Mutating an antibody Fv against a nuclear transport factor 2 family protein

The target was a nuclear transport factor 2 family protein from Sphingobacteriaceae: MKTAKYIVLKFIESLNREDFDAAHELLAKDMTFEGVLGSRNGSDSYIADMRKMKLKYNIKEVMTNGNHVAVFYCINMGGKEIFSAGWYHIENECISKFKVVFDPRPLLEAVEAKK

The starting Fv, numbered sequentially along each chain: VH: DVQLQESGPSLVKPSQTLSLTCSVTGDSITIYPWSWIRKFPGNRLEYMGYVYVNGNIGYNPSLKSRISITRDTSKNQYYLDLNSVTTEDTATYYCANYFNEYWGQGTLVTVSA VL: DIVLTQSPATLSVTPGNSVSLSCRASQSVRSVMHWYQQKSHESPRLLIKYATELHSGIPSRFRGRGRGTRFRLSINSVETEDFGMYFCQQAYSVLDTFGGGTKLEIK

This is the structural model for those sequences.
């Protein structure tokens, strides 16, 4: 049986290397995500977003309590490093829900598209 | 609730830049991903590009050398620039949120000498 | 690019009858398929999101089903306001793509 910590770290590692199919396998089909910039219900909708956002995570600390995992990480979003905290819940060796918090103000400024 | 309205020229000459504005009312543009979509004569729809709330931008590879999508949150607007247009760029241009729940009315842009 | 093939290109139906429209993807899009109606001189109108989820304000006679590569939009007891174009769209890949459309017309 894989630990809750293993599941979450594998999920983040998969997102970092853009292996979205591997990341998808670690999510429950009916999982829920709550984020600062929006929420998603279901693994299909969450992974569709991740394929477009291509977030990169630099893990700072990981803490566990039973089937709960808290991760403090910097997320690279649009070229900015954003200190964030994620709270993951594991059921049946899959992520069943998680919430991410961070200060969104650096991301809400005007954006010019790169060519 | 949320309304999007495209504005810009209806006629552009070949080799010029097509510039369109999407004005959003009823909510802040900071809470939706945005996209530009065009419909060619003959009813073919083409997704042109998007910008997510996190600032990540993606373009249709066929347009990547010519397209730019930007936004100005203080004006609640986002923009499309398409450089070096040809008559093949004649289409109705729509702005929409990412989930395409809200669409603008569309603006026909004709590229002609 | 993920190619979406809609069939039939045109579907003629008498109001009150039921129809089913097909959309096939060149590779799996899981459940990330959306359906739109577009009438002449109007913007597209979202009907179904994520293959099966009826969008707010859309009549319950519309029903979506499918997963992977094969999707259908059903309209039970077609009404006169239902005639127009229907498009599927996948949003699974980085580049969204649309099907070529099905024209629903009065028989």
């Amino acid at each position: 049986m894989k630990t809750a910590k293993y599941i979450v770290l594998k999920f983040i590692e998969s997102l970092n290397r853009e292996d979205f199919d591997a990341a998808h396998e670690l999510l429950a089909k009916d999982m829920t995500f709550e984020g600062v910039l929006g929420s998603r219900n279901g693994s299909d909708s969450y992974i569709a977003d991740m394929r477009k956002m291509k977030l990169k995570y630099n893990i700072k600390e990981v803490m566990t309590n039973g089937n709960h995992v808290a991760v403090f990480y910097c997320i690279n979003m649009g070229g900015k490093e954003i200190f964030s905290a994620g709270w993951y819940h594991i059921e049946n060796e899959c992520i069943s829900k998680f919430k991410v918090v961070f200060d969104p103000r650096p991301l809400l400024e005007a954006v010019e598209a790169k060519k | 609730d949320v309304q999007l309205q495209e504005s810009g020229p209806s006629l552009v000459k070949p080799s010029q830049t097509l510039s369109l504005t999407c004005s959003v009312t009823g909510d802040s543009i900071t809470i939706y991903p945005w996209s530009w979509i065009r419909k060619f004569p003959g009813n073919r729809l083409e997704y042109m590009g998007y910008v997510y709330v996190n600032g990540n931008i993606g373009y249709n590879p066929s347009l990547k050398s010519r397209i730019s999508i930007t936004r100005d949150t203080s004006k609640n607007q986002y923009y499309l620039d398409l450089n070096s247009v040809t008559t093949e760029d004649t289409a109705t241009y729509y702005c929409a949120n990412y989930f395409n729940e809200y669409w603008g009315q569309g603006t026909l842009v004709t590229v002609s000498a | 690019d993920i190619v979406l093939t809609q069939s039939p290109a045109t579907l003629s139906v008498t109001p009150g009858n039921s129809v089913s429209l097909s959309c096939r993807a060149s590779q799996s899009v899981r459940s990330v398929m959306h359906w739109y109606q577009q009438k002449s001189h109007e913007s597209p109108r979202l009907l179904i999101k994520y293959a099966t989820e009826l969008h707010s304000g859309i009549p319950s006679r519309f029903r979506g089903r499918g997963r992977g590569t094969r999707f259908r939009l059903s309209i039970n007891s077609v009404e006169t306001e239902d005639f127009g174009m229907y498009f599927c769209q996948q949003a699974y890949s980085v580049l969204d793509t649309f099907g070529g459309g099905t024209k629903l017309e009065i028989k």

Nothing was measured at the bench; all structures and effects on binding were predicted by a model.

1. The first candidate combined heavy-chain Val53Phe + light-chain Val94Glu. Val53, in CDR-H2, lay against target Leu37, and Val94, in CDR-L3, against target Arg51. With this pair, predicted binding improved. Phe53 reached target Met53 as well as Leu37, and Glu94 formed a salt bridge with target Lys54, although heavy-chain Tyr50 lost its hydrogen bond to the backbone of target Lys52. Broader hydrophobic contact and charge pairing could each have helped, but neither mutation was tested alone. Both were carried forward.

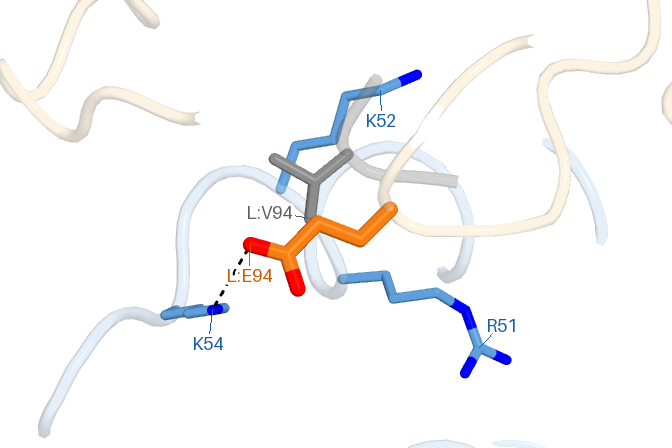
Light-chain Val94Glu near target Arg51, Lys52 and Lys54, with the old side chain gray, the new one orange and the target residues blue. Here and below, any dashes link polar atoms that lie close in one sampled model; some don't hold up in repeat predictions, and the text doesn't count them.

2. Heavy-chain Tyr98Phe removed the hydroxyl from a CDR-H3 tyrosine that touched target Arg40 and Asp49 and hydrogen-bonded to the latter. In the prediction, it seemed binding-neutral. The ring still met Asp49, while the hydrogen bond and the Arg40 contact disappeared, suggesting that they added little overall. Tyr98 stayed.

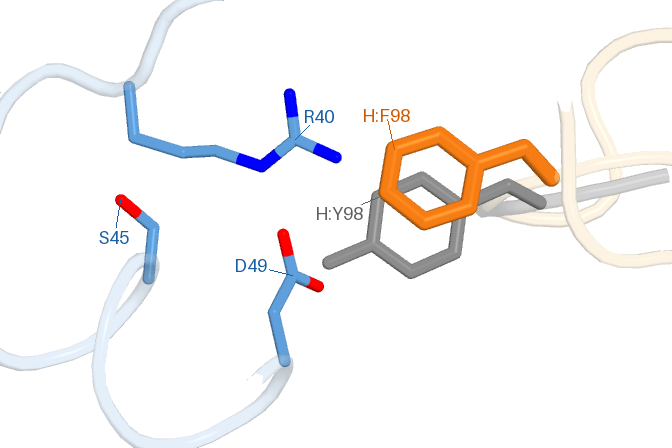
Heavy-chain Tyr98Phe with target Arg40, Ser45 and Asp49.

3. Heavy-chain Asp27Gly changed a CDR-H1 residue that had no consistent contact with the target. In this mutant, modelled binding was preserved. Glycine made no lasting contact either, which probably explained the lack of effect. The mutation was not kept.

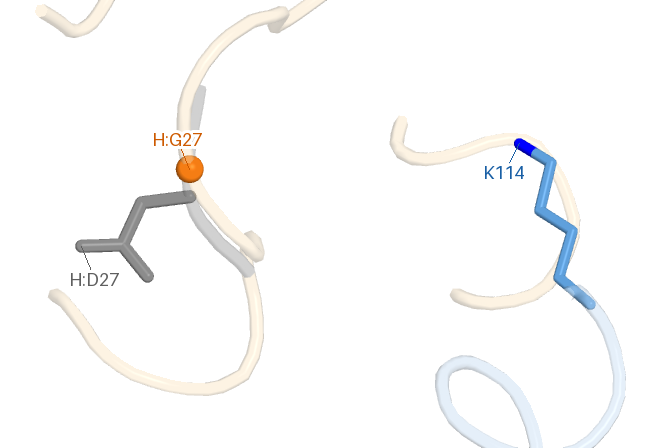
Heavy-chain Asp27Gly with target Lys114.

4. Heavy-chain Asn56Phe + light-chain Ser31Tyr put aromatic rings at two polar positions. Asn56, in CDR-H2, hydrogen-bonded to the backbone of target Lys52, while Ser31, in CDR-L1, bonded to target Asp44 through both backbone and side chain. By the model's reckoning, this candidate was a far weaker binder than the best design so far. It could not be placed reliably on the target. Lost hydrogen bonds or crowding were plausible causes, but the blame could not be assigned to either mutation, and both were dropped.

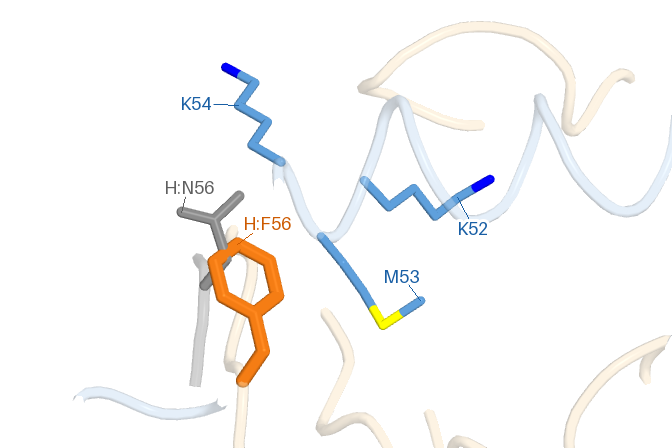
Heavy-chain Asn56Phe with target Lys52, Met53 and Lys54.

5. Light-chain Tyr92Arg replaced a CDR-L3 tyrosine that leaned on target Arg51 and hydrogen-bonded to it. The Fv carrying it roughly matched the best design so far in computed binding. Arg92 gained a salt bridge to target Asp21 and bonded to Arg51 through its own backbone, but also brought its positive charge close to that arginine. Attraction and repulsion may have cancelled out, and the mutation was set aside.

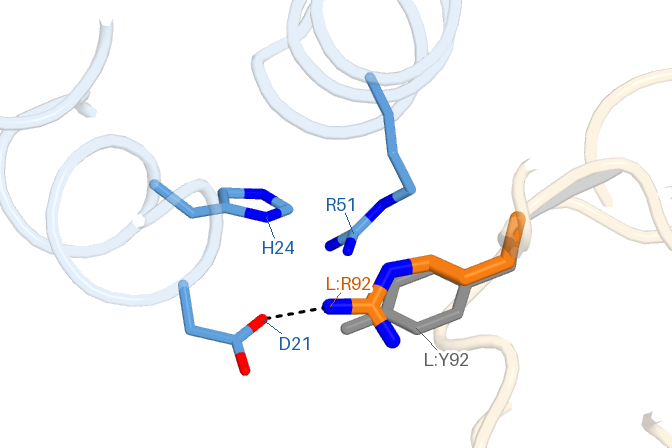
Light-chain Tyr92Arg with target Asp21, His24 and Arg51.

6. Heavy-chain Tyr52Leu altered a CDR-H2 residue that hydrogen-bonded to target Asp49 and rested against target Lys52 and Met53. Given this mutation, the candidate was expected to fall short of the best design so far. Leucine kept the Lys52 and Met53 contacts but had no hydroxyl to offer Asp49. Hydrophobic contact alone was apparently not enough here, so the tyrosine remained.

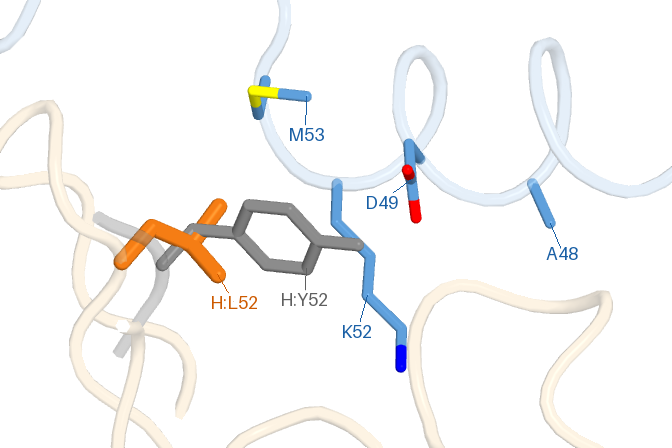
Heavy-chain Tyr52Leu with target Ala48, Asp49, Lys52 and Met53.

7. Light-chain Val32Pro changed a CDR-L1 valine seated against Asp44 and Ala48 on a target helix. With proline there, predicted binding suffered. Pro32 touched Asp44 but no longer Ala48, and light-chain Arg30 also lost contact with Asp44. The ring probably filled the space less well and may have constrained the loop unfavorably. Valine was retained.

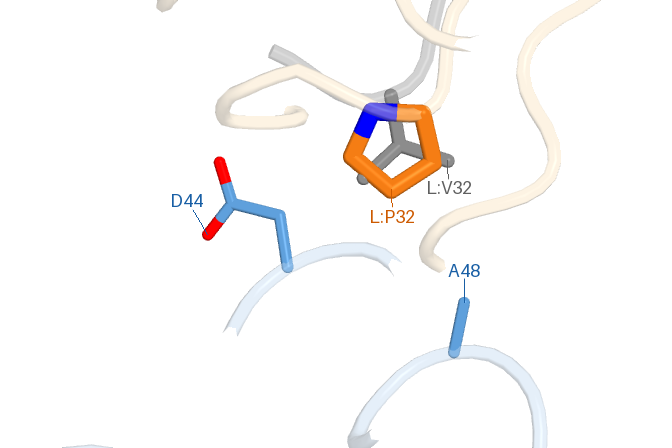
Light-chain Val32Pro with target Asp44 and Ala48.

8. Light-chain Val32Tyr put an aromatic side chain at the same spot beside target Asp44 and Ala48. This seemed to hurt modelled binding severely. No dependable arrangement of the complex emerged, so the new contacts were unknown. A reasonable guess was that tyrosine was too large for the space between loop and helix. It was discarded.

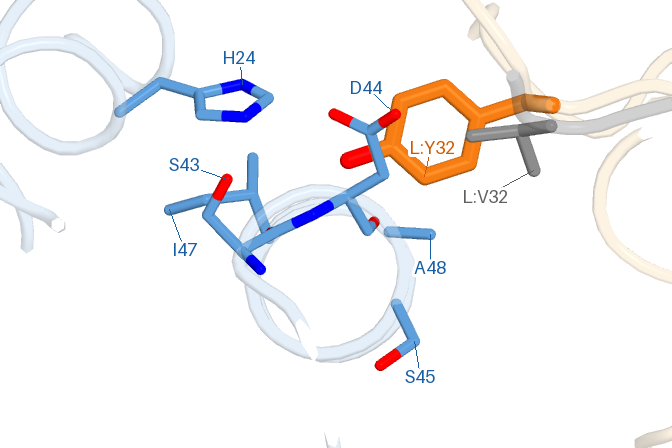
Light-chain Val32Tyr laid onto the earlier design's pose, with target His24, Ser43, Asp44, Ser45, Ile47 and Ala48.

9. Heavy-chain Tyr52Arg returned to the tyrosine that bonded to target Asp49 and touched target Lys52 and Met53. The mutant's predicted binding was greatly diminished, and its position on the target was too uncertain to read contacts from. Arginine could in principle pair with Asp49, but losing the ring and adding positive charge near target Lys52 and Lys54 probably outweighed that. The mutation was rejected.

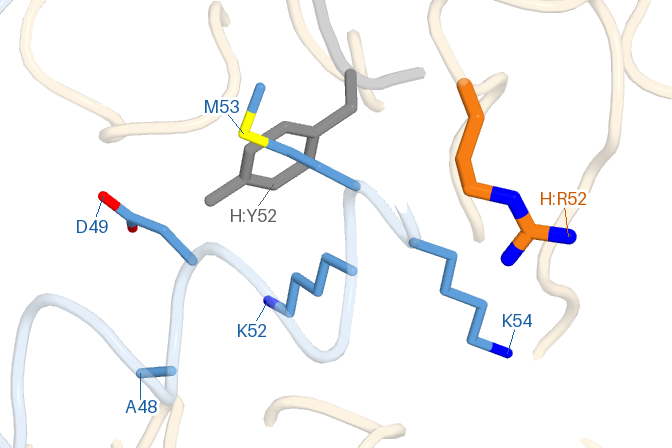
Heavy-chain Tyr52Arg with target Ala48, Asp49, Lys52, Met53 and Lys54.

10. Heavy-chain Tyr50Arg replaced another CDR-H2 tyrosine, this one lying against target Lys52. The model judged the candidate a much weaker binder than the best design so far. Arg50 sat close to the like-charged lysine, and the Fv shifted. Heavy-chain Ile31 and Tyr32 picked up target Leu37, but heavy-chain Tyr52 lost its bond to target Asp49, and heavy-chain Asn54 let go of target Met77 and Gly78. Repulsion likely unseated the loop. Tyr50 was kept.

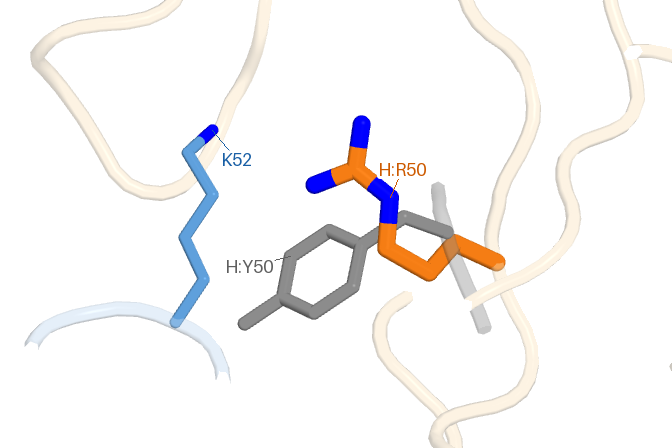
Heavy-chain Tyr50Arg with target Lys52.

11. Light-chain Asp96Pro removed a CDR-L3 aspartate that formed a salt bridge with target Lys52. The resulting Fv was predicted to bind about as well as the best design so far. Proline only grazed the lysine, so the bridge seemed dispensable, perhaps because the cost of stripping water from the charges offset their attraction. With no gain, Asp96 stayed.

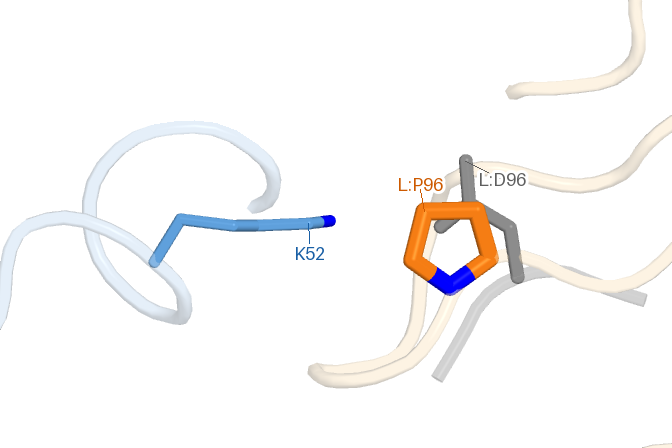
Light-chain Asp96Pro with target Lys52.

12. Light-chain Tyr92Trp enlarged the CDR-L3 ring that touched and hydrogen-bonded to target Arg51. Given this mutation, the candidate was expected to surpass the best design so far by a wide margin. Trp92 spread across target His24, Asp44, Ile47 and Arg51, and its backbone hydrogen-bonded to Arg51, while light-chain Arg30 gave up its contact with His24. The broad, uncharged indole probably covered this patch better than tyrosine, without the repulsion that arginine had brought. It was carried forward.

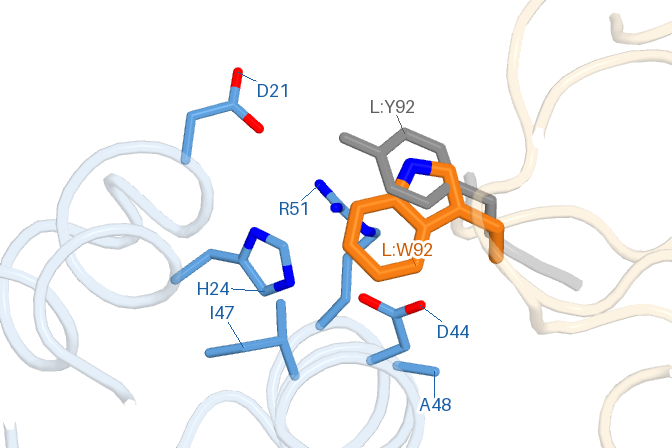
Light-chain Tyr92Trp with target Asp21, His24, Asp44, Ile47, Ala48 and Arg51.

13. Heavy-chain Asn54Ser shortened a CDR-H2 residue that touched target Met53, Leu55 and Met77. The asparagine also hydrogen-bonded to the Met53 backbone and made a backbone-to-backbone bond with target Gly78. Computed binding was essentially unaffected. Serine kept those hydrogen bonds and the Met53 contact but lost Leu55 and Met77, suggesting that the polar anchoring mattered more than the extra reach. The mutation was not adopted.

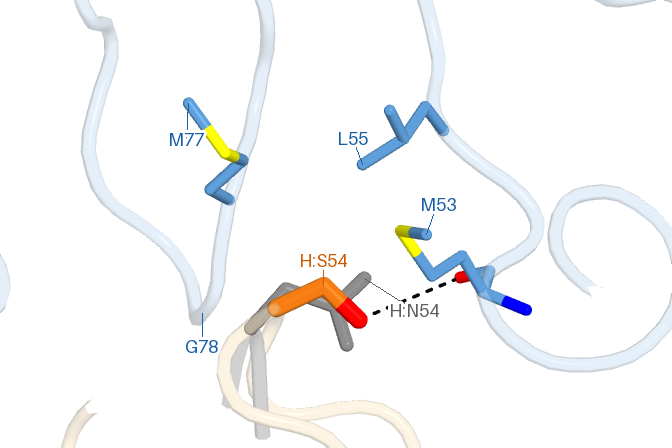
Heavy-chain Asn54Ser with target Met53, Leu55, Met77 and Gly78.

14. Light-chain Val32Leu lengthened the CDR-L1 side chain that met target Asp44 and Ala48. In the model, it appeared to hurt binding. Leucine touched target Asp44 and Ser45 but not Ala48. Light-chain Arg30 gained a salt bridge to Asp44, yet light-chain Ser31 lost its hydrogen bonds to that residue, and light-chain Trp92 lost target Ile47. Even modest extra bulk seemed to displace the neighbors, and valine again remained.

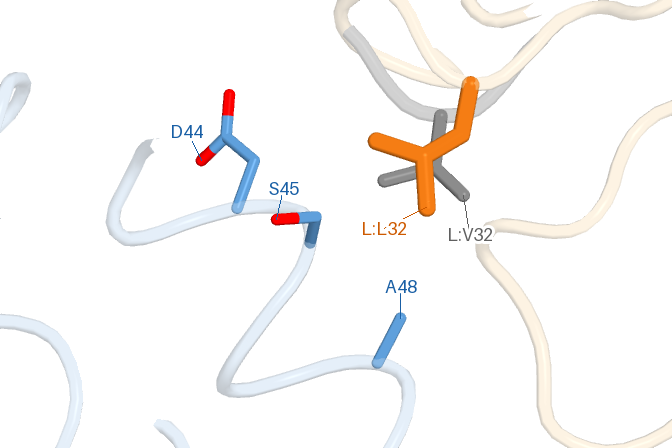
Light-chain Val32Leu with target Asp44, Ser45 and Ala48.

15. Heavy-chain Tyr50Gly removed the CDR-H2 side chain that lay against target Lys52. Predicted binding was diminished in this mutant. Glycine made no persistent contact. Elsewhere, heavy-chain Asp72 lost touch with target Ala113, and heavy-chain Thr73 lost a hydrogen bond to the backbone of target Val111. Since glycine added no charge, the result suggested that the tyrosine itself was useful beside Lys52, and it stayed.

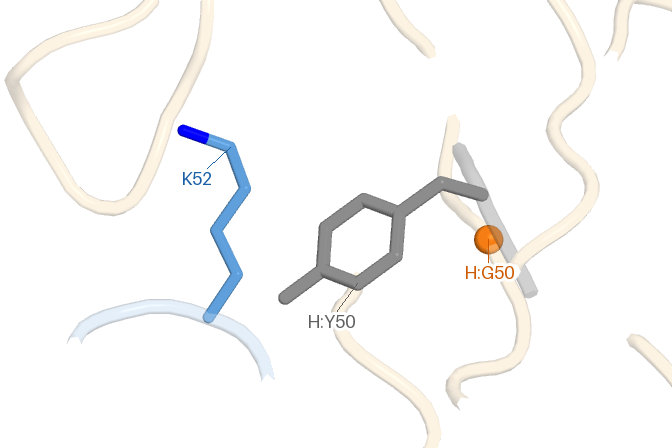
Heavy-chain Tyr50Gly with target Lys52.

16. Heavy-chain Glu101Gly changed a CDR-H3 residue with no stable contact to the target. By the model's reckoning, the candidate was a stronger binder than the best design so far. Glycine did not engage the target either, and the bond from heavy-chain Thr73 to target Val111 was lost, so the contacts did not explain the gain. An indirect effect on loop shape or charge was possible. The mutation was carried forward.

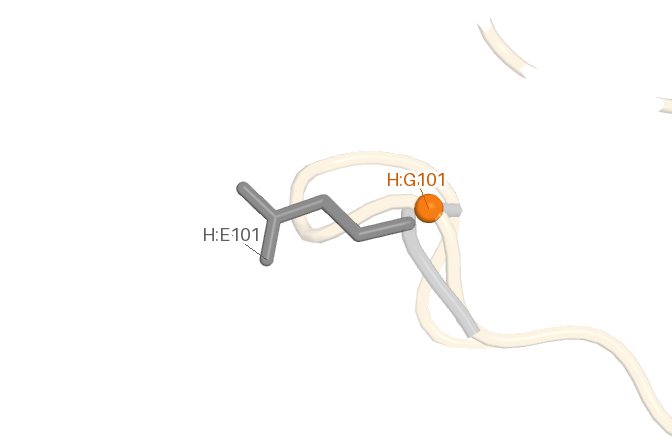
Heavy-chain Glu101Gly, with no target residue near enough to be drawn.

17. Heavy-chain Tyr52Arg came up again, now alongside light-chain Trp92 and heavy-chain Gly101. The tyrosine still bonded to target Asp49 and touched target Lys52 and Met53. The Fv carrying arginine greatly underperformed the best design so far in predicted binding. In a shifted pose, Arg52 bonded to the Lys52 backbone instead of Asp49 and lay against target Lys52 and Lys54, close to the latter's charge. Heavy-chain Asn54 lost its hold on target Met53 and Leu55, and new CDR-H1 contacts with target Leu37 evidently did not compensate. Repulsion was again a likely contributor, and the mutation was dropped.

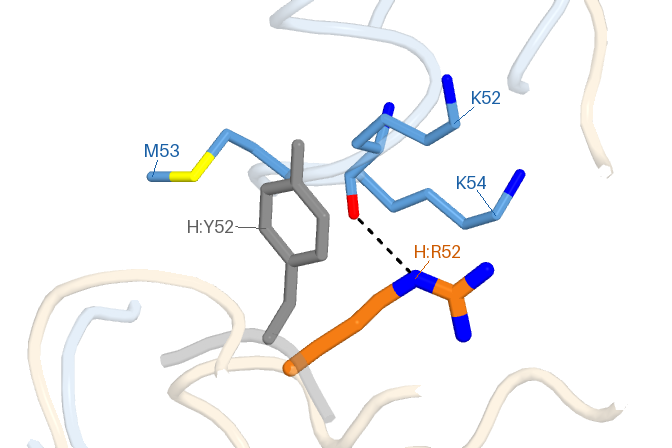
Heavy-chain Tyr52Arg with target Lys52, Met53 and Lys54, the old binder laid onto the new pose.

18. Heavy-chain Asn54Arg replaced the CDR-H2 asparagine that touched target Met53, Leu55 and Met77 and bonded to the backbones of target Met53 and Gly78. This candidate was expected to fall far short of the best design so far. Arg54 instead bonded to the backbone of target Lys54 and touched target Lys56. Heavy-chain Tyr52 and Asn56 lost their hydrogen bonds to target Asp49 and Lys52, respectively. Where serine had fitted, a long cationic side chain probably could not, and Asn54 was retained.

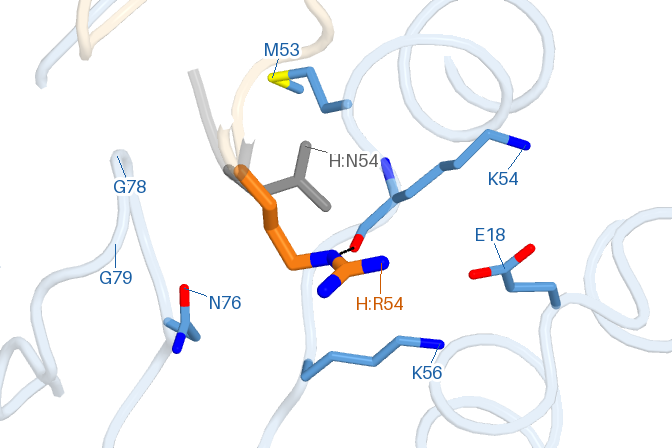
Heavy-chain Asn54Arg with target residues including Met53, Lys54, Lys56 and Gly78, the old binder laid onto the new pose.

The best design overall was candidate 16, carrying heavy-chain Val53Phe + Glu101Gly and light-chain Tyr92Trp + Val94Glu. It was predicted to bind far better than the starting Fv, with a confidently modelled interface.

Its sequence: VH: DVQLQESGPSLVKPSQTLSLTCSVTGDSITIYPWSWIRKFPGNRLEYMGYVYFNGNIGYNPSLKSRISITRDTSKNQYYLDLNSVTTEDTATYYCANYFNGYWGQGTLVTVSA VL: DIVLTQSPATLSVTPGNSVSLSCRASQSVRSVMHWYQQKSHESPRLLIKYATELHSGIPSRFRGRGRGTRFRLSINSVETEDFGMYFCQQAWSELDTFGGGTKLEIK

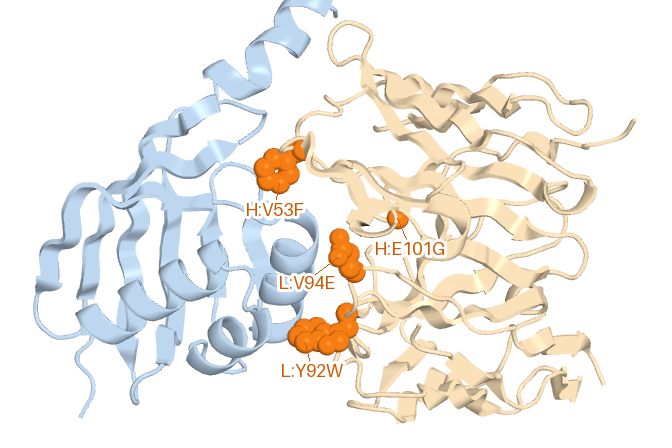
The whole final complex, with the target pale blue, the binder pale orange and the side chains that differ from the start as orange spheres.

On the light chain, the predictions favored a large, uncharged aromatic at position 92, where tryptophan covered target His24, Asp44, Ile47 and Arg51 and gave the clearest gain. They preferred compact valine at position 32 over proline, leucine or tyrosine, with neighboring Ser31 hydrogen-bonded to target Asp44.

On the heavy chain, they favored Tyr50 against target Lys52, Tyr52 bonded to target Asp49, and a small polar residue, asparagine or serine, at position 54 to engage the target backbone. Heavy-chain Phe53 on target Leu37 and Met53 and light-chain Glu94 opposite target Lys54 were supported only as a pair, while heavy-chain Gly101 helped for no visible reason. The heavy-chain Tyr98 hydroxyl and the light-chain Asp96 salt bridge appeared optional.

The predictions argued against putting aromatics at heavy-chain 56 and light-chain 31 together. Above all, they disfavored arginine at heavy-chain 50, 52 or 54, where CDR-H2 faced the target's lysine-rich stretch of Lys52, Lys54 and Lys56.